# Designing a minibinder against ribosomal protein uS17

The chemical problem at this site is a mixed surface: arginines and lysines, which like water, sit among hydrophobic side chains that prefer to be covered. The target is the bacterial small ribosomal subunit protein uS17, and the binder is a 92-residue minibinder.

Target sequence: MTENGNEAPAKRVREGVVVSAKMNKTISVLVTRLLTHSKFKKIIKRHVKYFAHDEKNEAKEGSRVQIVESRPLSKTKRWRLVKVLPS

Starting binder: GPKEEALQLAKELAAAEAKNYAEALVDAENLIRRLRALGFEEAVRDIEPVRAMIRELAEPEADPNVQVDSSPEYIREYYDLMIEIARYHANQ

Predicted complex (target, then binder):
Amino acid sequence: MTENGNEAPAKRVREGVVVSAKMNKTISVLVTRLLTHSKFKKIIKRHVKYFAHDEKNEAKEGSRVQIVESRPLSKTKRWRLVKVLPS
Amino acid sequence: GPKEEALQLAKELAAAEAKNYAEALVDAENLIRRLRALGFEEAVRDIEPVRAMIRELAEPEADPNVQVDSSPEYIREYYDLMIEIARYHANQ
């Protein structure tokens, strides 16, 4: 969904489910992408795993989360936890 | 003719063995270019969402902090859809 009239660059945001929270301050987030082709009646689901920084270790395996792209100066991770979403 | 050419493109995709989404993107873009040159504009429009998704998967594939499952089975699913679209328009 494109926002109307904005020129500002947007950090990329992803939503997914935490599939591992075993590493200190690091979560693995499974983001699901859907291709829905209504004309040919196809739905193709793909999973992309992101490693994201969780400074407070607040996300747990199974949590729905929002992550955002970090600046490139974040040498170990380019994604970070924004918030844990309601289930 | 153009229909025979489009069916040949589908045959080429059926034989393709992309190793990752970056290779799949090249194949999808070549398919679009060739179909457009043959006049299959509706096929191009139908394939574009598939190409866009492949591009979305190829971009993070190069990021060491992102893992994309590039197994042949998953990539093949996109090829199968592109083949279906090309064949549909070639046969009307």

The binder meets the target's strands and loops through helix 3, helix 4 and the loop between them. All structures and binding outcomes here are predictions from a modelled interface, with nothing measured. Each candidate makes one swap in the parent, meaning the best design so far, and a swap is carried forward only if it improves the prediction.

## 1. V50W

Following V50W, predicted binding is reduced. In the parent, Val50 of helix 3 rests against target Leu35. With tryptophan there is no reliable model of the complex, so the contacts cannot be compared, but the indole may be too bulky for the space valine fills.

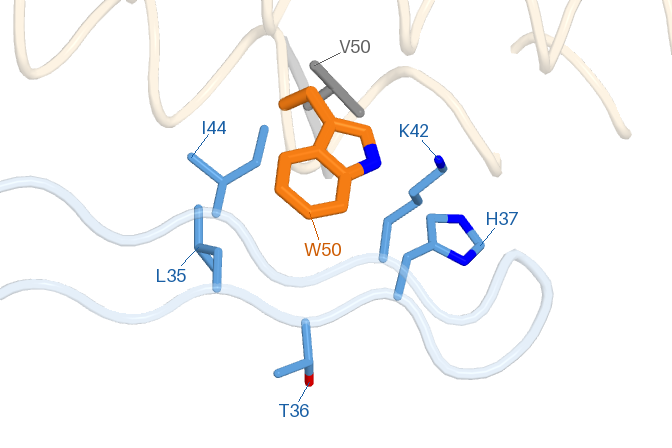
V50W, with the old side chain in gray, the new one in orange, and target residues including Leu35, His37 and Ile44 in blue. Throughout, dashed lines are the polar contacts of just the one model drawn; the text follows the consensus of the predictions, so the two can differ.

## 2. N65M

For N65M, the predicted change in binding is essentially none. This binder loop position keeps its backbone hydrogen bond to target Phe51, and methionine adds side-chain contact with target Phe51, Thr76 and Lys77. Those additions apparently bring little net benefit.

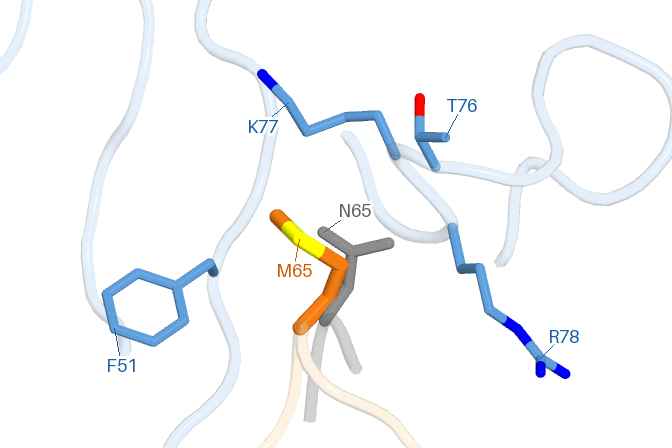
N65M beside target Phe51, Thr76, Lys77 and Arg78.

## 3. L57E

With L57E, the modelled interface is likely about as good as the parent's. Leu57 in helix 3 lies against target Arg46, and glutamate keeps that contact while adding a salt bridge. Binder Glu56 also gains contacts with target Arg14 and Arg33. However, binder Val68 and Tyr78 lose their packing with target Val48 and Leu35, respectively, which may cancel the gains.

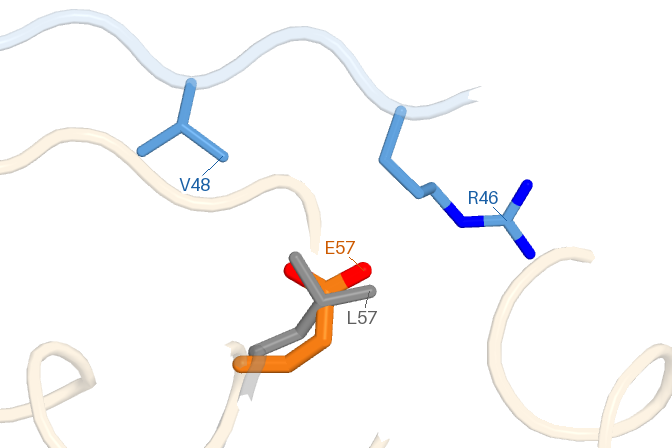
L57E with target Arg46 and Val48.

## 4. E56M

Within the binder, E56M does not appreciably alter predicted affinity. This helix 3 position trades a salt bridge to target Arg33 for packing against the same residue. Arginine offers a hydrocarbon stem as well as a charge, so one interaction may substitute for the other.

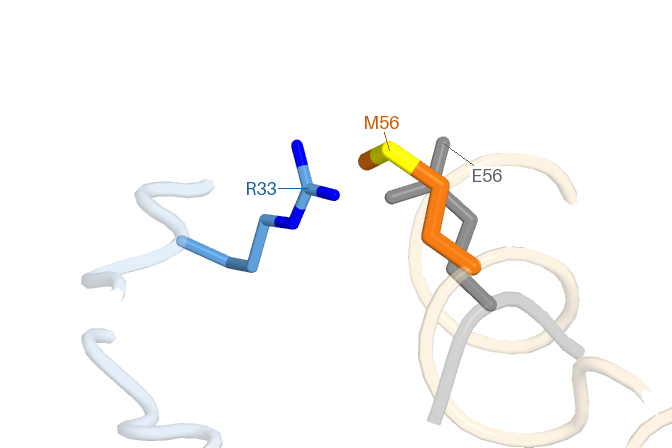
E56M next to target Arg33.

## 5. L81K

With L81K, predicted binding goes down sharply. Leu81 in helix 4 nestles against target His37 and Lys42, whereas the lysine candidate cannot be placed with confidence. A plausible cause is the cost of partly burying a positive charge beside another lysine.

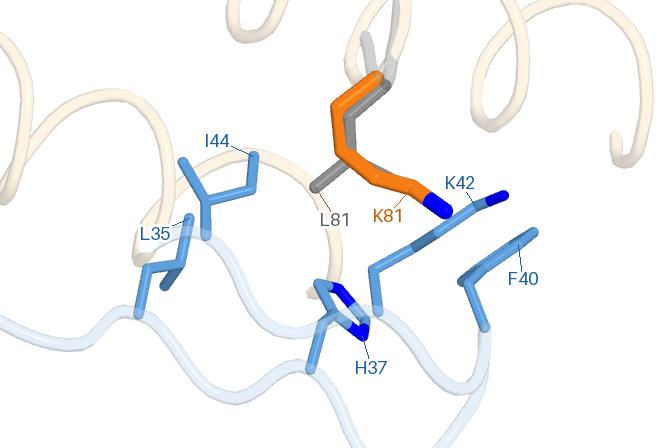
L81K laid onto the parent's pose, near target His37, Phe40 and Lys42.

## 6. E42Y

Against the parent, E42Y is predicted to bind about equally well. Glu42 in helix 3 pairs with target Lys39, while tyrosine finds no lasting partner. Binder Val68 also loses touch with target Val48. The result suggests that this salt bridge is dispensable.

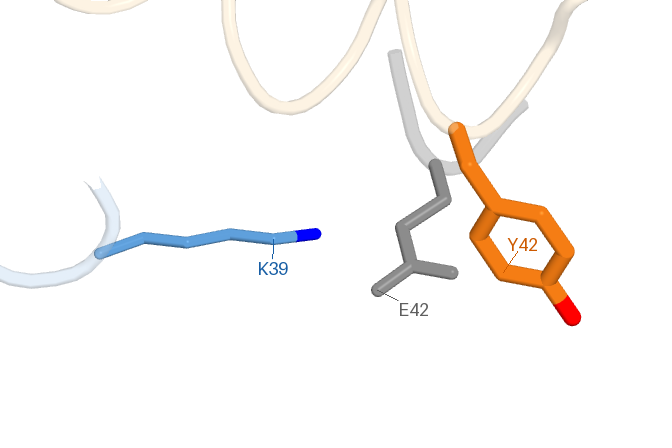
E42Y near target Lys39.

## 7. Y78F

Following Y78F, predicted binding is enhanced, and this candidate becomes the parent. Tyr78 in helix 4 touches target Leu35, Ile44 and Arg46. Phenylalanine keeps the latter two, and binder Met53 now reaches target Ile44 as well. The swap removes only a hydroxyl, which had no hydrogen bond to the target. That may spare the cost of stripping water from a polar group and let the neighbouring side chains settle together.

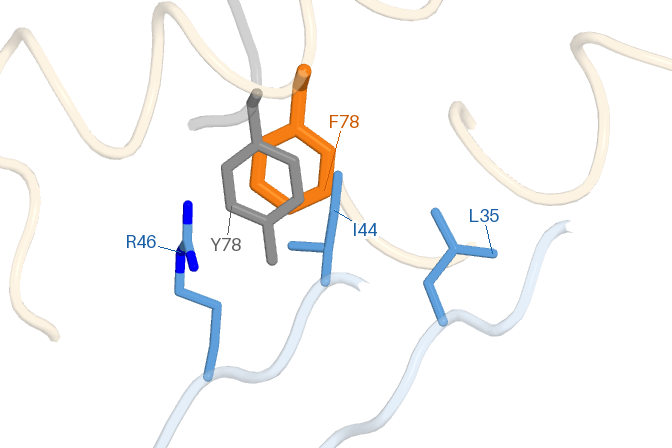
Y78F among target Leu35, Ile44 and Arg46.

## 8. E56D

For E56D, the computed change in binding is negligible. Aspartate keeps the salt bridge from helix 3 to target Arg33 and also packs against it, so the shorter acid seems to have enough reach.

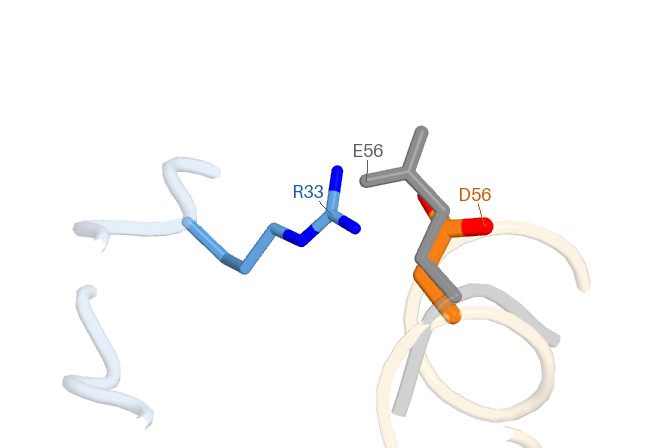
E56D beside target Arg33.

## 9. M53D

The modelled interface for M53D is likely worse than the parent's. Met53 extends from helix 3 across target Arg33, Leu34, Leu35, Ile44 and Arg46, and aspartate retains only Leu35. Binder Phe78 picks up target Leu35, but binder Glu59 loses target Arg14 and binder Glu77 loses target Ile44. Even with arginines nearby, a short acid appears to be a poor replacement for broad nonpolar packing.

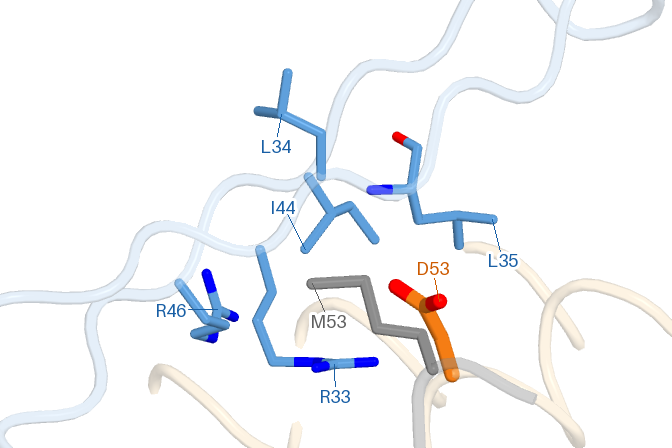
M53D with target Arg33, Leu34, Leu35, Ile44 and Arg46.

## 10. H89Y

In helix 4 of the binder, H89Y leaves predicted affinity about the same. Histidine only grazes target Lys39 and Phe40. Tyrosine makes a hydrogen bond to that lysine, but binder Asp46 stops packing against it, which may make this an even trade.

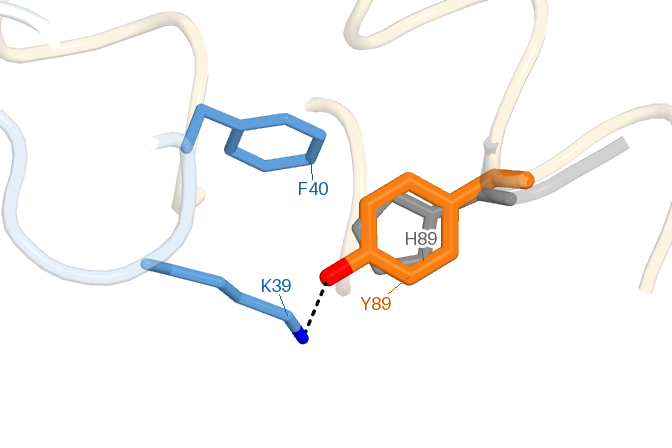
H89Y near target Lys39 and Phe40.

## 11. E56K

With E56K, expected binding falls a long way. The salt bridge to target Arg33 disappears, and lysine makes no stable contact in its place. Binder Glu59 also loses its bridges to target Arg12 and Arg14. Since neutral methionine is tolerated at position 56, the likely trouble is repulsion from the added positive charge, more than the missing acid.

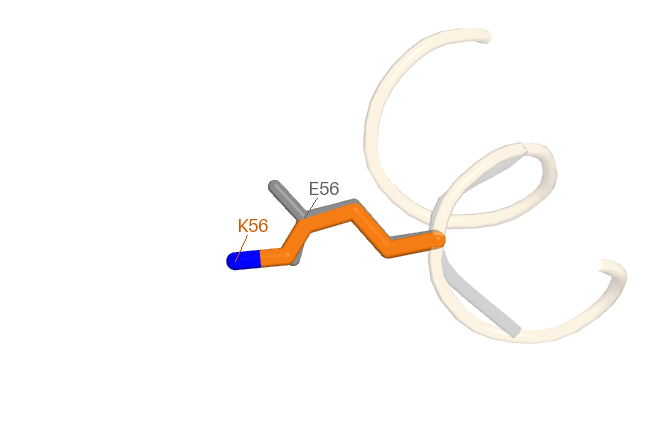
E56K with the parent laid onto the new pose, and no target residue close enough to draw.

## 12. E77Y

Against the parent, E77Y is predicted to give a poorer binder. Glu77 in helix 4 touches target Ile44 and forms a salt bridge with target Arg46. Tyrosine preserves only the packing, and binder Gln67 loses its packing with target Phe51. The missing charge pair is the simplest explanation.

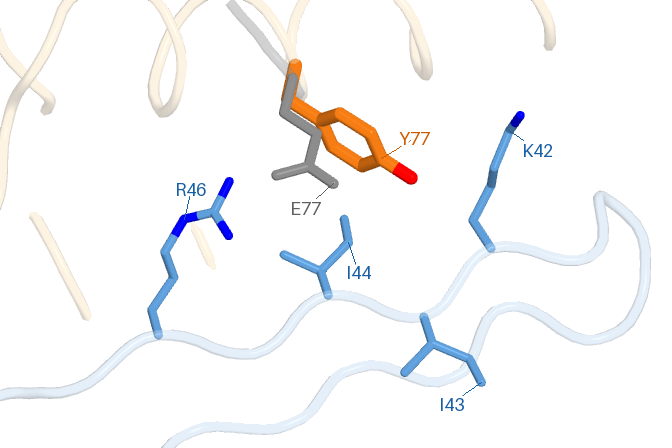
E77Y beside target Lys42, Ile43, Ile44 and Arg46.

## 13. E59K

Following E59K, predicted binding is greatly reduced. In the parent, Glu59 of helix 3 lies against target Arg12 and bridges to both Arg12 and Arg14. The candidate yields no trustworthy binding arrangement, presumably because charge reversal turns attraction to these arginines into repulsion.

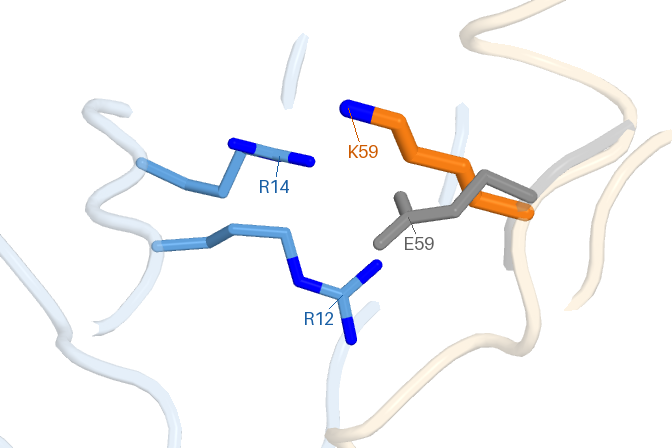
E59K laid onto the parent's pose, with target Arg12 and Arg14.

## 14. V66N

For V66N, the prediction shows no clear change in binding. Val66 in the binder loop touches target Tyr50 and Trp79, and asparagine keeps only Tyr50. Binder Asp63 loses its hydrogen bond to target Trp79, and binder Asn65 loses those to target Phe51 and Lys77. In exchange, binder Pro60 meets target Tyr50, while binder Asp69 gains packing with target Arg46 and a backbone bond to target His47. The loop seems able to compensate by shifting its contacts.

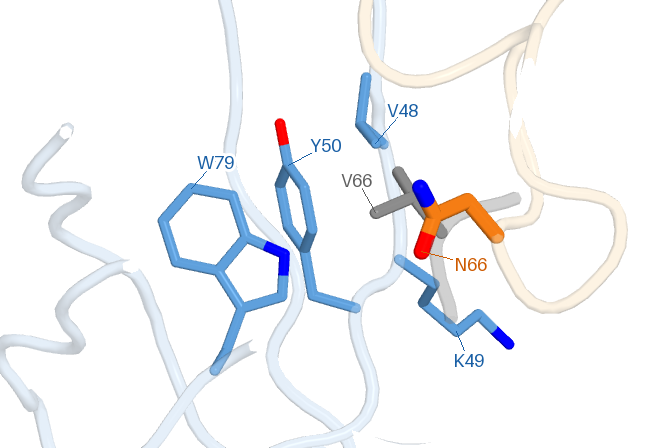
V66N with target Val48, Lys49, Tyr50 and Trp79.

## 15. M53Y

With M53Y, the computed interface is likely weaker than the parent's. Tyrosine keeps most of methionine's packing and adds hydrogen bonds to the backbone of target Arg33, Ile44 and Arg46. It no longer packs against Ile44, though, and binder Glu59 loses its bridge to target Arg14. A rigid ring may fit less well than a flexible chain, and the new hydrogen bonds may merely replace those made with water.

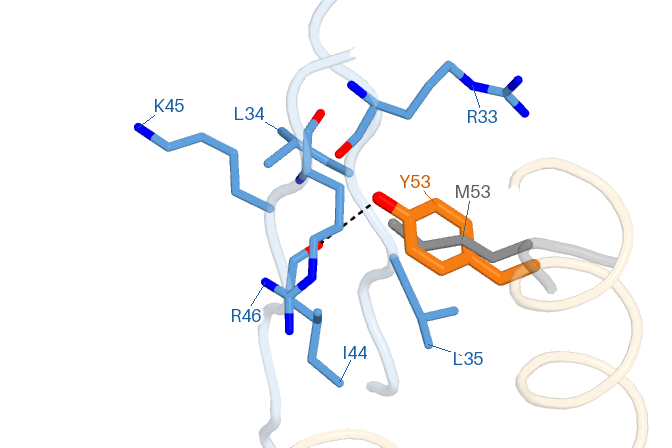
M53Y among target Arg33, Leu34, Leu35, Ile44 and Arg46.

## 16. P60D

Within the binder, P60D increases predicted affinity, so it joins Y78F in the parent. Pro60, at the end of helix 3, only brushes target Val48 and Tyr50. Aspartate packs against Val48, hydrogen bonds to Tyr50 and forms a salt bridge with target Arg33, which binder Leu57 now touches too.

These gains apparently outweigh the losses: binder Met53 leaves target Ile44, and binder Glu59 gives up its packing with target Arg12 and its bridge to Arg14. The carboxylate probably suits this spot because both a positive charge and a hydroxyl lie within reach.

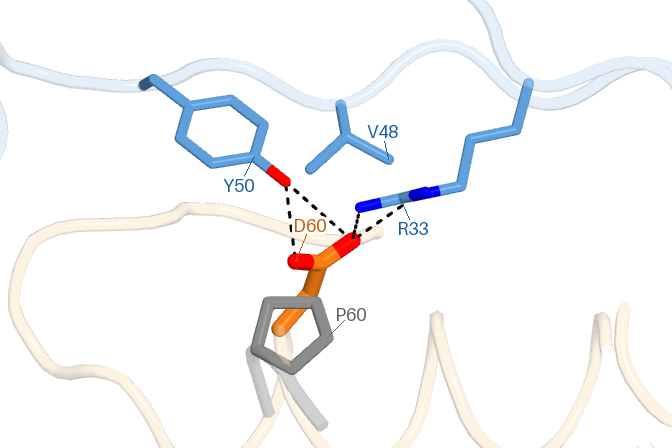
P60D with target Arg33, Val48 and Tyr50.

## 17. L81F

With L81F, predicted binding stays put. Phenylalanine keeps leucine's contacts with target His37 and Lys42 and adds target Leu35 and Phe40. Taken with L81K, this suggests that the position needs nonpolar character but gains little from extra size.

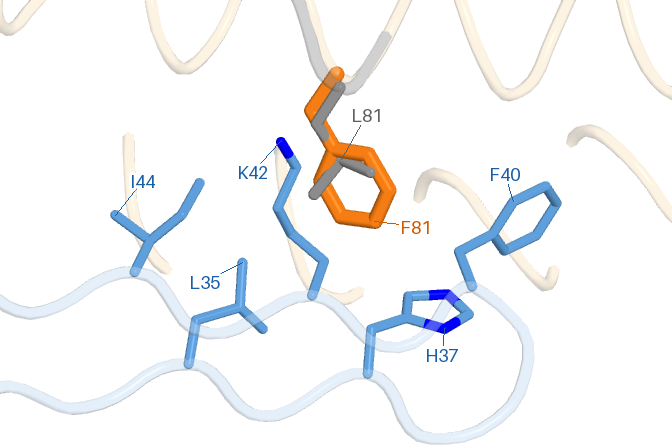
L81F among target Leu35, His37, Phe40 and Lys42.

## 18. N65I

Against the parent, N65I is predicted to make a weaker binder. Asn65 pairs its backbone with target Phe51, and both touches target Lys77 and hydrogen bonds to its backbone. Isoleucine loses all of this and rests against target Thr76 and Arg78 instead. Unbranched methionine keeps the Phe51 bond in an earlier parent, so branching near the backbone may be the problem. V66N loses the same hydrogen bonds without penalty, but gains a backbone bond elsewhere.

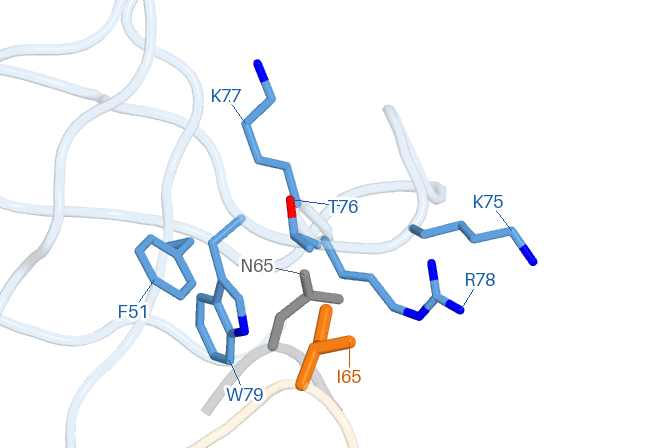
N65I near target Phe51, Thr76, Lys77 and Arg78.

## The resulting design and what the target wants

The best design is candidate 16, carrying Y78F+P60D. It is predicted to bind far better than the start, and its interface is modelled with confidence.

Final binder: GPKEEALQLAKELAAAEAKNYAEALVDAENLIRRLRALGFEEAVRDIEPVRAMIRELAEDEADPNVQVDSSPEYIREFYDLMIEIARYHANQ

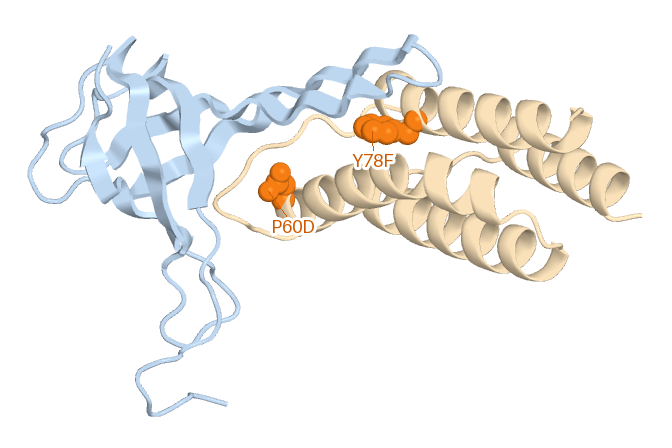
The whole final complex, with the target in pale blue, the binder in pale orange, and the Y78F+P60D side chains as orange spheres.

The predictions favor a nonpolar core on the binder helices. Flexible Met53 covers target Leu35 and the neighbouring arginines, Phe78 lies against target Ile44 and Arg46, and leucine or phenylalanine at binder position 81 meets target His37 and Lys42. At binder position 50, valine is preferred to tryptophan. Binder Ile85 and Tyr88 cover target Phe40, although no swap tests them.

Around that core, the predictions favor acids facing the target's arginines: binder Glu59 with target Arg12, Asp60 with Arg33, and Glu77 with Arg46. Salt bridges are not all equally useful, since binder position 56 accepts either acid or methionine, and Glu42 can give way to tyrosine. In the binder loop, Asn65 and Gln67 pair with the backbone of target Phe51 and Lys49, an arrangement that seems worth preserving unless something replaces it.

The models argue against lysine at binder positions 56, 59 and 81, aspartate or tyrosine at 53, tyrosine at 77, and isoleucine at 65. Extra contacts alone often leave predicted binding unchanged. What the predictions reward is a close chemical match: a plain aromatic ring in the core, and an acid where the target offers both a charge and a hydrogen-bond donor.